# Nanobody variants against a Microbacterium cation efflux protein

The target is a cation efflux protein cytoplasmic domain-containing protein from Microbacterium.

Target sequence: MSGSASKHDLDLIMDAVLGCSDVEKLISLKTFQIADDELLVAVKIALPAEKTVRDVADVIGEIDGQIRKTVPAARAIYIQPDIYRPSLDPEPSTDVFVLKSED

Starting nanobody, the first parent, numbered sequentially along the chain: EVQLVESGGGVVQPGGSLRLSCAASGFSISSTQMYWYRQAAGIERELIASIGPSGYTKYVDSVKGRFTISRDNSENTMYLQMNSLRAEDTGLYYCAASFVSIDSDDGSKDYWGQGTLVTVSS

Predicted starting complex, target first:
């Protein structure tokens, strides 16, 4: 199945997303060629937990606009907000400087 | 194998400077999202700075103007120059690399260093 965006377009999309205010992390990026000149773009992003619904809506609008600006073929854009939850282990130690309690 | 090794932490007086290093192996840092996180005792790890594949940098407000993230692609090493250090900057500093999940249902693949301790005290 080879219907996703080119590496060039993927790089442009990633730059557009990461350049927007309040985006802490790009988690995933999916693309699908809907038609010859029409690309579906689905991104999952991490935002700060304290953002309001209004803030999230504003950030989503900013990202949507930047993607369309840099990749004109991106006509169906879906943006899923989330909160980043970094976990390398089930319970990484936060005790005073005990960082390798499990391996 | 992907590995990240931090160094450069230590004890420094308020107002002082430190330069942290993150040596990467097993991948090229120029093609990934790279991050600095810090963790103070008793709180969750927080993102403080990032540098993207194109070189775009971002900082949280509390470090903006004082910290500078950079990289040296020829040495495959990311840096954090920390100036005007304050007591609240004390903590364990981690570098991280994130490989975005492309066209799959998996989340990003994140790799973490072991951390380097920064203590700001007189």
């Amino acid at each position: 199945m080879s219907g996703s965006a080119s590496k060039h377009d993927l790089d442009l999309i990633m730059d557009a997303v990461l350049g927007c205010s309040d985006v802490e992390k790009l988690i995933s990026l999916k693309t699908f060629q809907i038609a010859d000149d029409e690309l579906l773009v689905a991104v999952k992003i991490a935002l700060p937990a304290e953002k309001t619904v209004r803030d999230v809506a504003d950030v989503i609008g900013e990202i949507d606009g930047q993607i369309r600006k840099t990749v004109p073929a991106a006509r169906a854009i879906y943006i899923q907000p989330d909160i980043y939850r970094p976990s390398l282990d089930p319970e990484p130690s936060t005790d005073v400087f005990v960082l390798k309690s499990e391996d | 194998e992907v590995q990240l090794v931090e160094s450069g932490g230590g004890v420094v007086q308020p107002g002082g400077s430190l330069r942290l290093s993150c040596a990467a192996s097993g991948f090229s840092i120029s093609s990934t999202q790279m991050y600095w996180y810090r963790q103070a005792a008793g709180i969750e790890r927080e993102l403080i700075a990032s540098i993207g594949p194109s070189g775009y940098t971002k900082y949280v407000d509390s470090v903006k103007g004082r910290f500078t993230i950079s990289r040296d692609n020829s040495e495959n090493t990311m840096y954090l120059q920390m100036n005007s250090l304050r007591a609240e900057d004390t903590g364990l500093y981690y570098c991280a690399a994130s490989f975005v999940s492309i066209d799959s249902d998996d989340g990003s693949k994140d790799y973490w260093g072991q951390g380097t301790l920064v203590t700001v005290s007189s």

All structures and binding changes here come from computed predictions of each variant's interface, not from measurements.

1. What happens when the binder's serine 31 goes to glycine in CDR1 and serine 101 to alanine in CDR3?

Result: The pair is predicted to be helpful, and the variant becomes the parent. The binder shifts, and Gly31 grazes target Met14, where serine had no stable contact. Ala101 keeps the backbone hydrogen bonds to target Ile27 and Leu29, which need no hydroxyl. These small differences do not explain the gain.

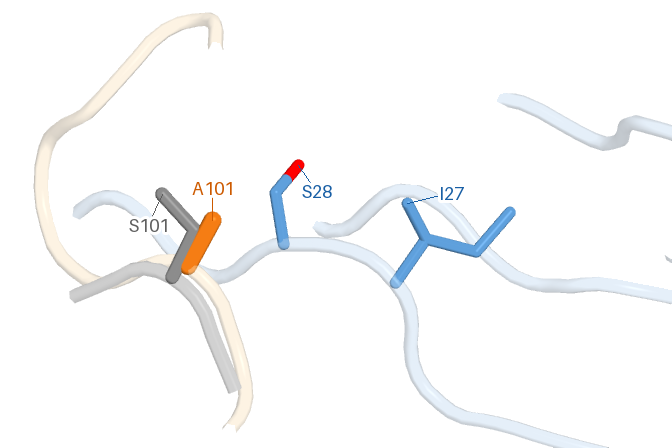
Serine 101 (old side chain, gray) to alanine (new, orange), with target Ile27 and Ser28 in blue. Each close-up shows one of several predicted models, with close polar atoms joined by dashes; the text goes by what most predictions agree on, which may be fewer bonds.

2. How does valine 100 to tyrosine, in CDR3, fare?

Result: It ranks far lower. Valine sits against target Met14, Leu26 and Ser28, whereas the variant cannot be placed reliably. The larger ring may not fit in this parent.

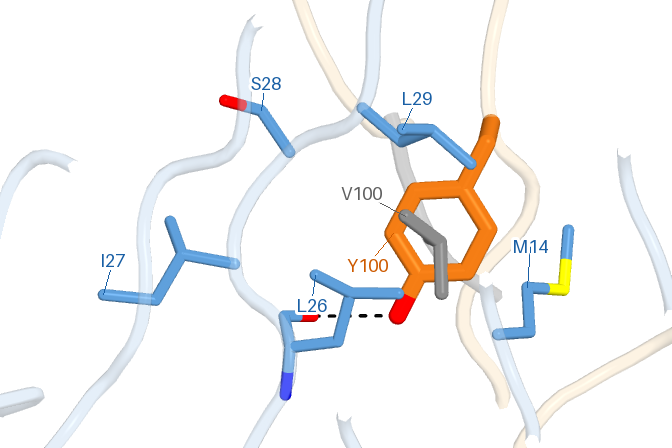
Valine 100 to tyrosine, with target Met14 and Leu26 through Leu29.

3. What about glutamine 33 to tyrosine in CDR1 with serine 54 to arginine in CDR2?

Result: This is predicted to be very damaging. In the parent, Gln33 touches target Leu18 and Ser54 hydrogen-bonds to target Asp15. No dependable complex emerges, perhaps because one or both larger side chains crowd that helix.

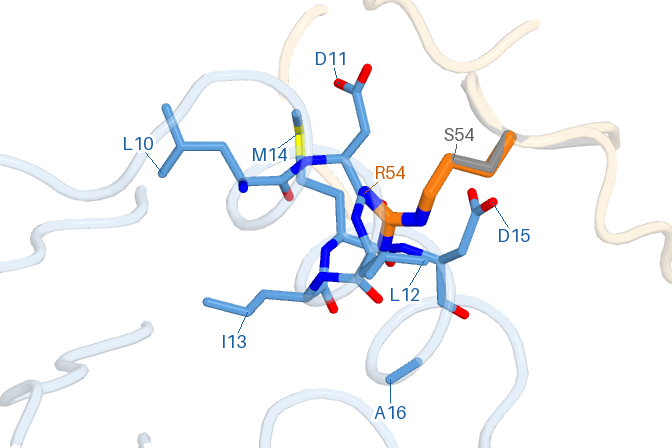
Serine 54 to arginine, with target Leu10 through Ala16.

4. What is the effect of glutamine 33 to valine with valine 100 to tyrosine?

Result: The variant is expected to be a stronger binder and becomes the parent. Val33 touches target Met14 as well as Leu18. Tyr100 keeps valine's contacts, reaches target Leu29 and hydrogen-bonds to the Leu26 backbone. As the binder moves, its Tyr35 also bonds to that backbone, while the Ser54 side chain loses its bond to target Asp15 and Ala101 releases target Ile27. Since Tyr100 alone ranks far lower, Val33 probably lets the ring fit.

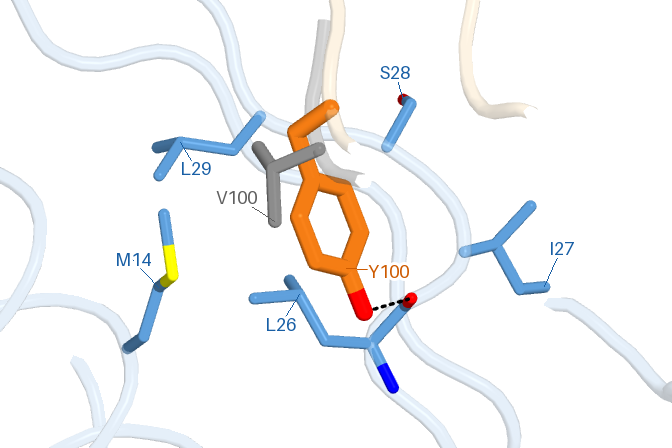
Valine 100 to tyrosine, beside target Met14 and Leu26 through Leu29.

5. What follows from tyrosine 35 to valine in CDR1 and tyrosine 56 to leucine in CDR2?

Result: Binding is predicted to weaken sharply, with no reliable placement. Tyr35 lies against target Lys25 and bonds to the Leu26 backbone, while Tyr56 covers target Asp15, Leu18 and Gly19. The replacements offer neither a broad ring nor a hydroxyl.

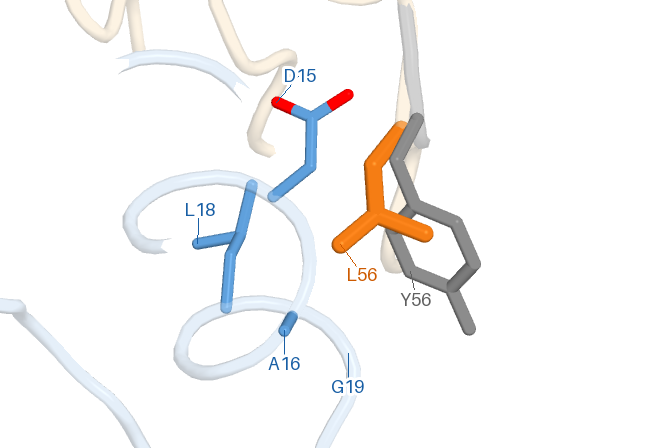
Tyrosine 56 to leucine, with target Asp15, Ala16, Leu18 and Gly19.

6. How do serine 98 to tryptophan and aspartate 106 to methionine, both in CDR3, compare with the parent?

Result: They rank far lower. Ser98's hydrogen bond to target Lys25 gives way to tryptophan contacts with Met14 and Leu26 through Leu29. Binder Tyr100 leaves target Leu26, suggesting that the rings compete for one patch. Neither residue at 106 makes a lasting contact.

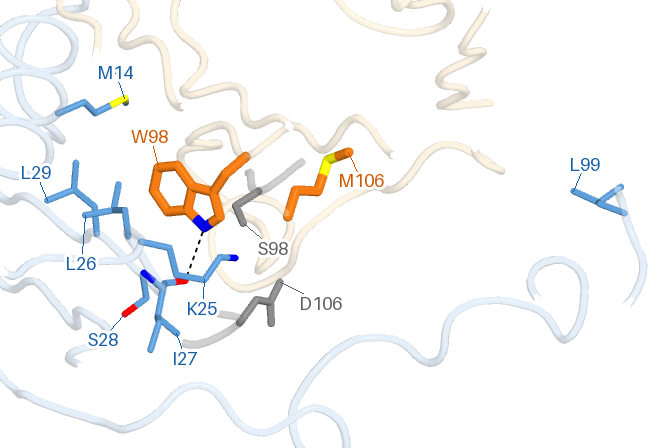
Serine 98 to tryptophan and aspartate 106 to methionine, with target residues including Met14 and Lys25 through Leu29.

7. What comes of tyrosine 35 to histidine with tyrosine 100 to phenylalanine?

Result: The pair is predicted to be very harmful. His35 only brushes target Lys25, although Phe100 still rests on target Met14 and Leu26. Both hydrogen bonds to the Leu26 backbone vanish, so at least one hydroxyl probably matters.

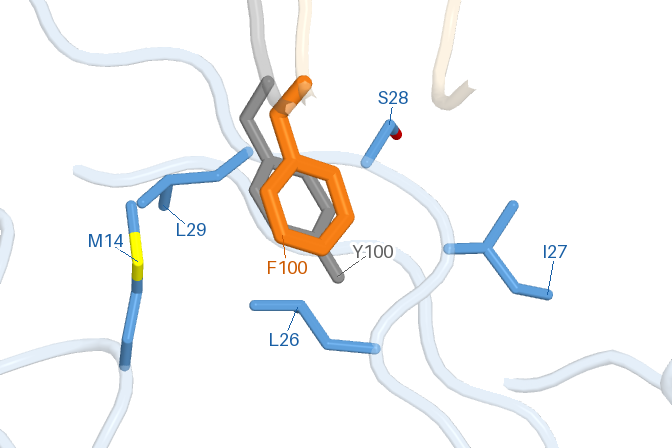
Tyrosine 100 to phenylalanine, with target Met14 and Leu26 through Leu29.

8. What about isoleucine 102 to proline and aspartate 110 to isoleucine, in CDR3?

Result: A much weaker binder is expected, and its placement is uncertain. In the parent, Ile102 touches target Leu10 and Asp110 forms a salt bridge with target Lys25. Losing the charge, constraining the loop with proline, or both could be responsible.

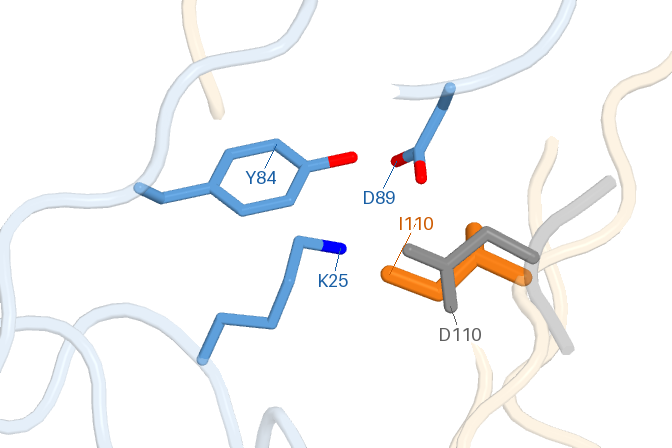
Aspartate 110 to isoleucine, with target Lys25, Tyr84 and Asp89.

9. How does proline 53 to lysine, in CDR2, fare alongside isoleucine 102 to lysine?

Result: The variant ranks far lower, without a convincing complex. Pro53 rests on target Asp11 and Met14, and Ile102 on target Leu10. Long charged side chains may suit these partly nonpolar spots poorly.

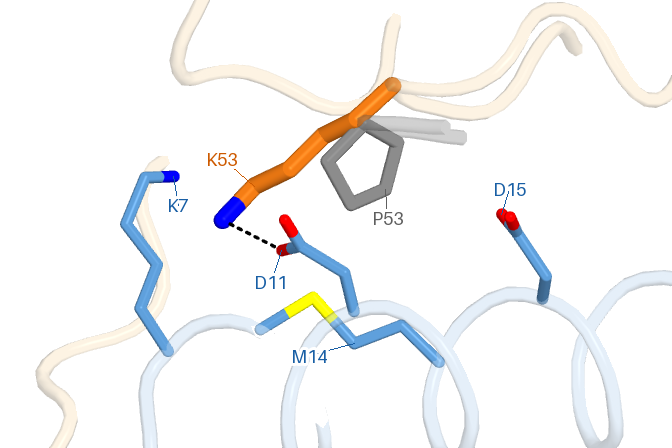
Proline 53 to lysine, with target Lys7, Asp11, Met14 and Asp15.

10. What does glycine 52 to alanine do in CDR2?

Result: It is predicted to weaken binding greatly. Either residue only skims target Asp15 and Leu18, but the binder moves. Its Ser54 regains a bond to Asp15, while its Val33, Ser50 and Pro53 lose contact with target Met14, Leu18 and Asp11, respectively. The loop may need glycine's small size or backbone freedom.

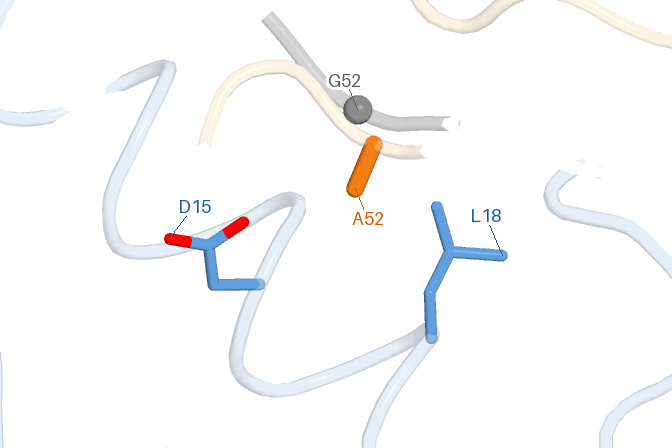
Glycine 52 to alanine, with target Asp15 and Leu18.

11. What is the effect of proline 53 to tyrosine?

Result: The mutation is predicted to be highly damaging. Proline nestles against target Asp11 and Met14, but tyrosine yields no trustworthy arrangement. Added bulk or lost loop rigidity could explain this.

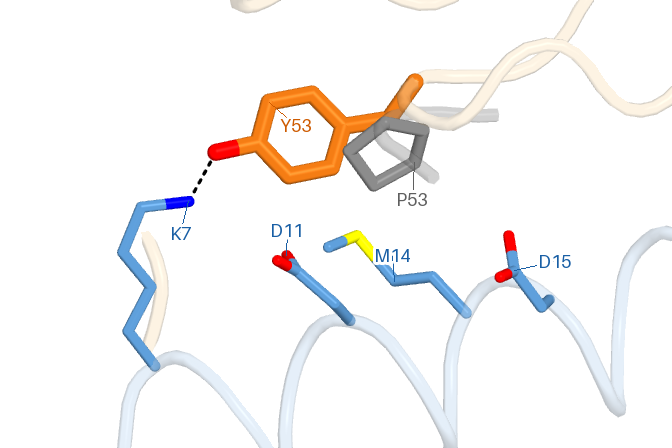
Proline 53 to tyrosine, with target Lys7, Asp11, Met14 and Asp15.

12. What comes of serine 54 to alanine?

Result: It is predicted to strengthen binding greatly, and the variant becomes the parent. Ala54 keeps the packing and backbone hydrogen bond with target Asp15 and adds contact with Asp11. Serine's hydroxyl has no bond to the target in the previous parent, so removing it may spare the cost of burying an unpaired polar group.

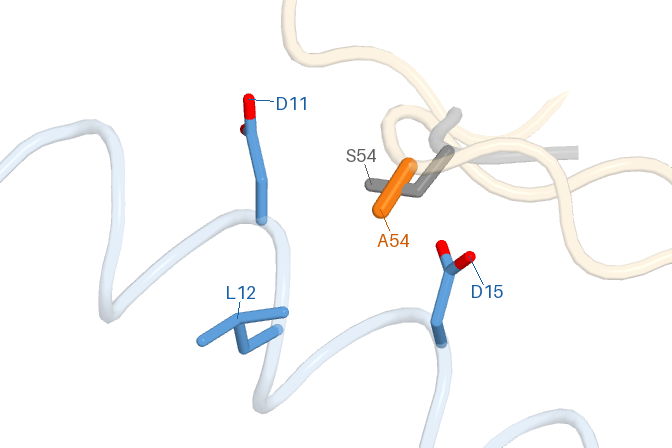
Serine 54 to alanine, with target Asp11, Leu12 and Asp15.

13. What happens with tyrosine 35 to glutamate and tyrosine 100 to lysine?

Result: Together they rank far lower. Glu35 forms a salt bridge with target Lys25, but Lys100 finds no stable partner, and both bonds to the target's Leu26 backbone disappear. One charge pair apparently cannot replace the tyrosines' packing and hydrogen bonds.

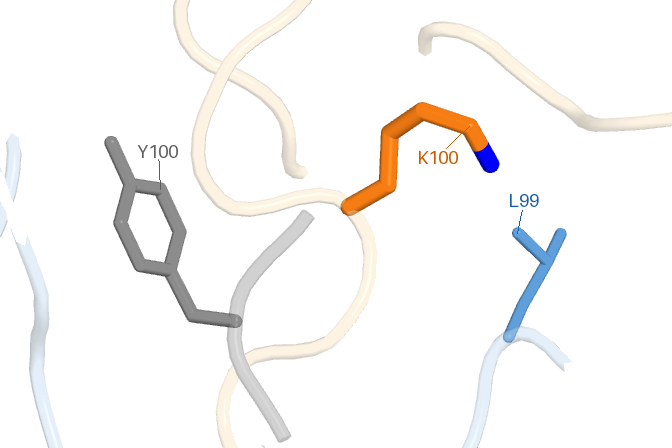
Tyrosine 100 to lysine, with target Leu99.

14. How do alanine 54 to arginine and aspartate 110 to isoleucine fare?

Result: The variant is expected to bind much more weakly. Arg54 keeps alanine's contacts and adds target Leu12. Ile110 touches target Pro90 instead of pairing with Lys25, and binder Ser98 also loses that lysine. Losing these bonds is a plausible cause, though neither mutation is tested alone.

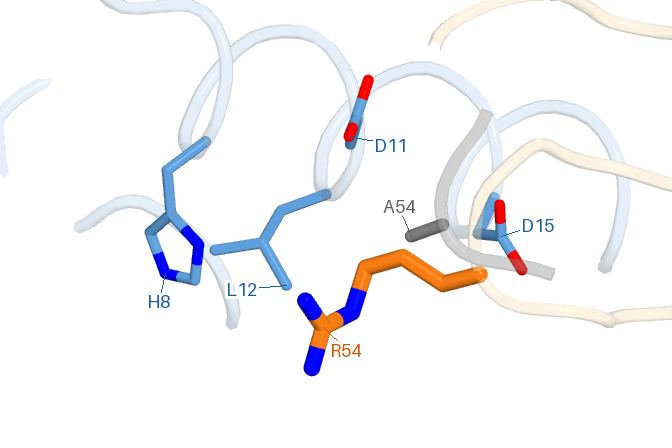
Alanine 54 to arginine, with target His8, Asp11, Leu12 and Asp15.

15. What about serine 30 to tyrosine in CDR1 with lysine 58 to leucine in CDR2?

Result: This is predicted to be very harmful, leaving the binder's position unresolved. In the parent, Ser30 hydrogen-bonds to target Lys7, and Lys58 to the target backbone at Leu18, Cys20 and Val23. Leucine's side chain cannot donate such bonds, although Tyr30 may share the blame.

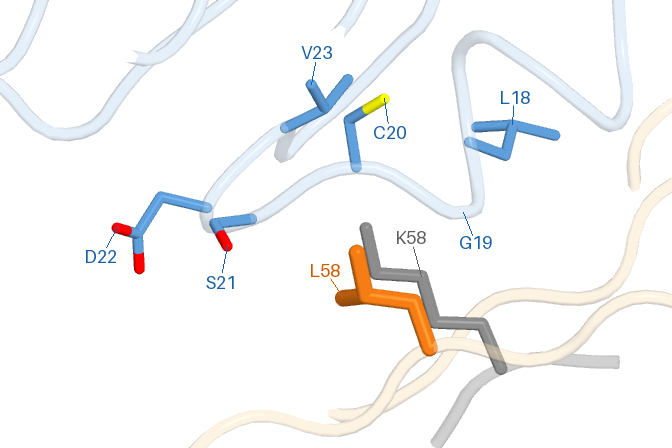
Lysine 58 to leucine, with target Leu18 through Val23.

16. What follows from proline 53 to leucine with alanine 101 to isoleucine?

Result: The variant ranks far lower. Leu53 keeps proline's contacts and adds a backbone bond to target Asp15, while position 101 has no persistent contact before or after. The shifted binder gains bonds to target Leu29 and Lys30, but its Ser30, Val33 and Tyr35 lose target Lys7, Met14 and Lys25, respectively. Those losses seem to outweigh the gains.

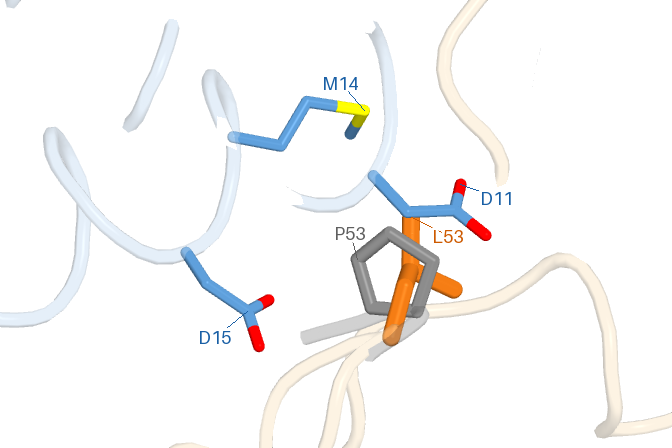
Proline 53 to leucine, with target Asp11, Met14 and Asp15.

The best design is variant 12, which ranks far higher than the start. It carries serine 31 to glycine, glutamine 33 to valine, serine 54 to alanine, valine 100 to tyrosine and serine 101 to alanine.

Final sequence: EVQLVESGGGVVQPGGSLRLSCAASGFSISGTVMYWYRQAAGIERELIASIGPAGYTKYVDSVKGRFTISRDNSENTMYLQMNSLRAEDTGLYYCAASFYAIDSDDGSKDYWGQGTLVTVSS

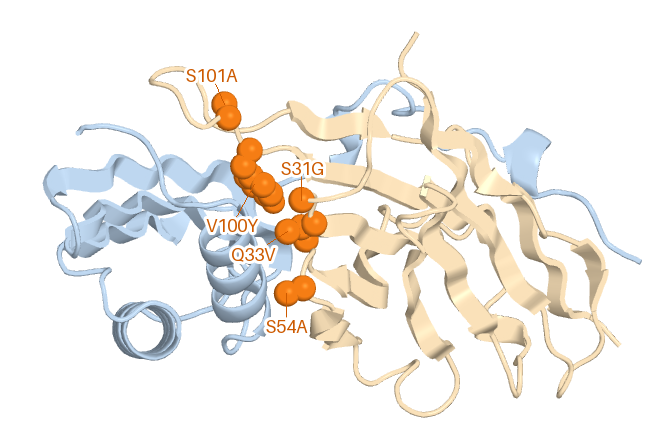
The final complex, with the target pale blue, the binder pale orange and side chains that differ from the start as orange spheres.

Against the target helix bearing Asp11, Met14, Asp15 and Leu18, the predictions favor compact binder residues: Val33, Gly52, Pro53 and Ala54, with the ring of Tyr56 alongside. At the neighboring strand, they favor tyrosines at binder positions 35 and 100, which combine packing with hydrogen bonds to the target's Leu26 backbone. Tyr100 is favored only in the company of Val33.

The predictions also favor keeping binder Ser98 and a negative Asp110 beside target Lys25, and binder Lys58 as a donor to the target backbone, though this evidence comes from paired mutations. They disfavor added bulk at binder positions 52 to 54, a second large ring competing with Tyr100, and new salt bridges gained at the expense of existing packing.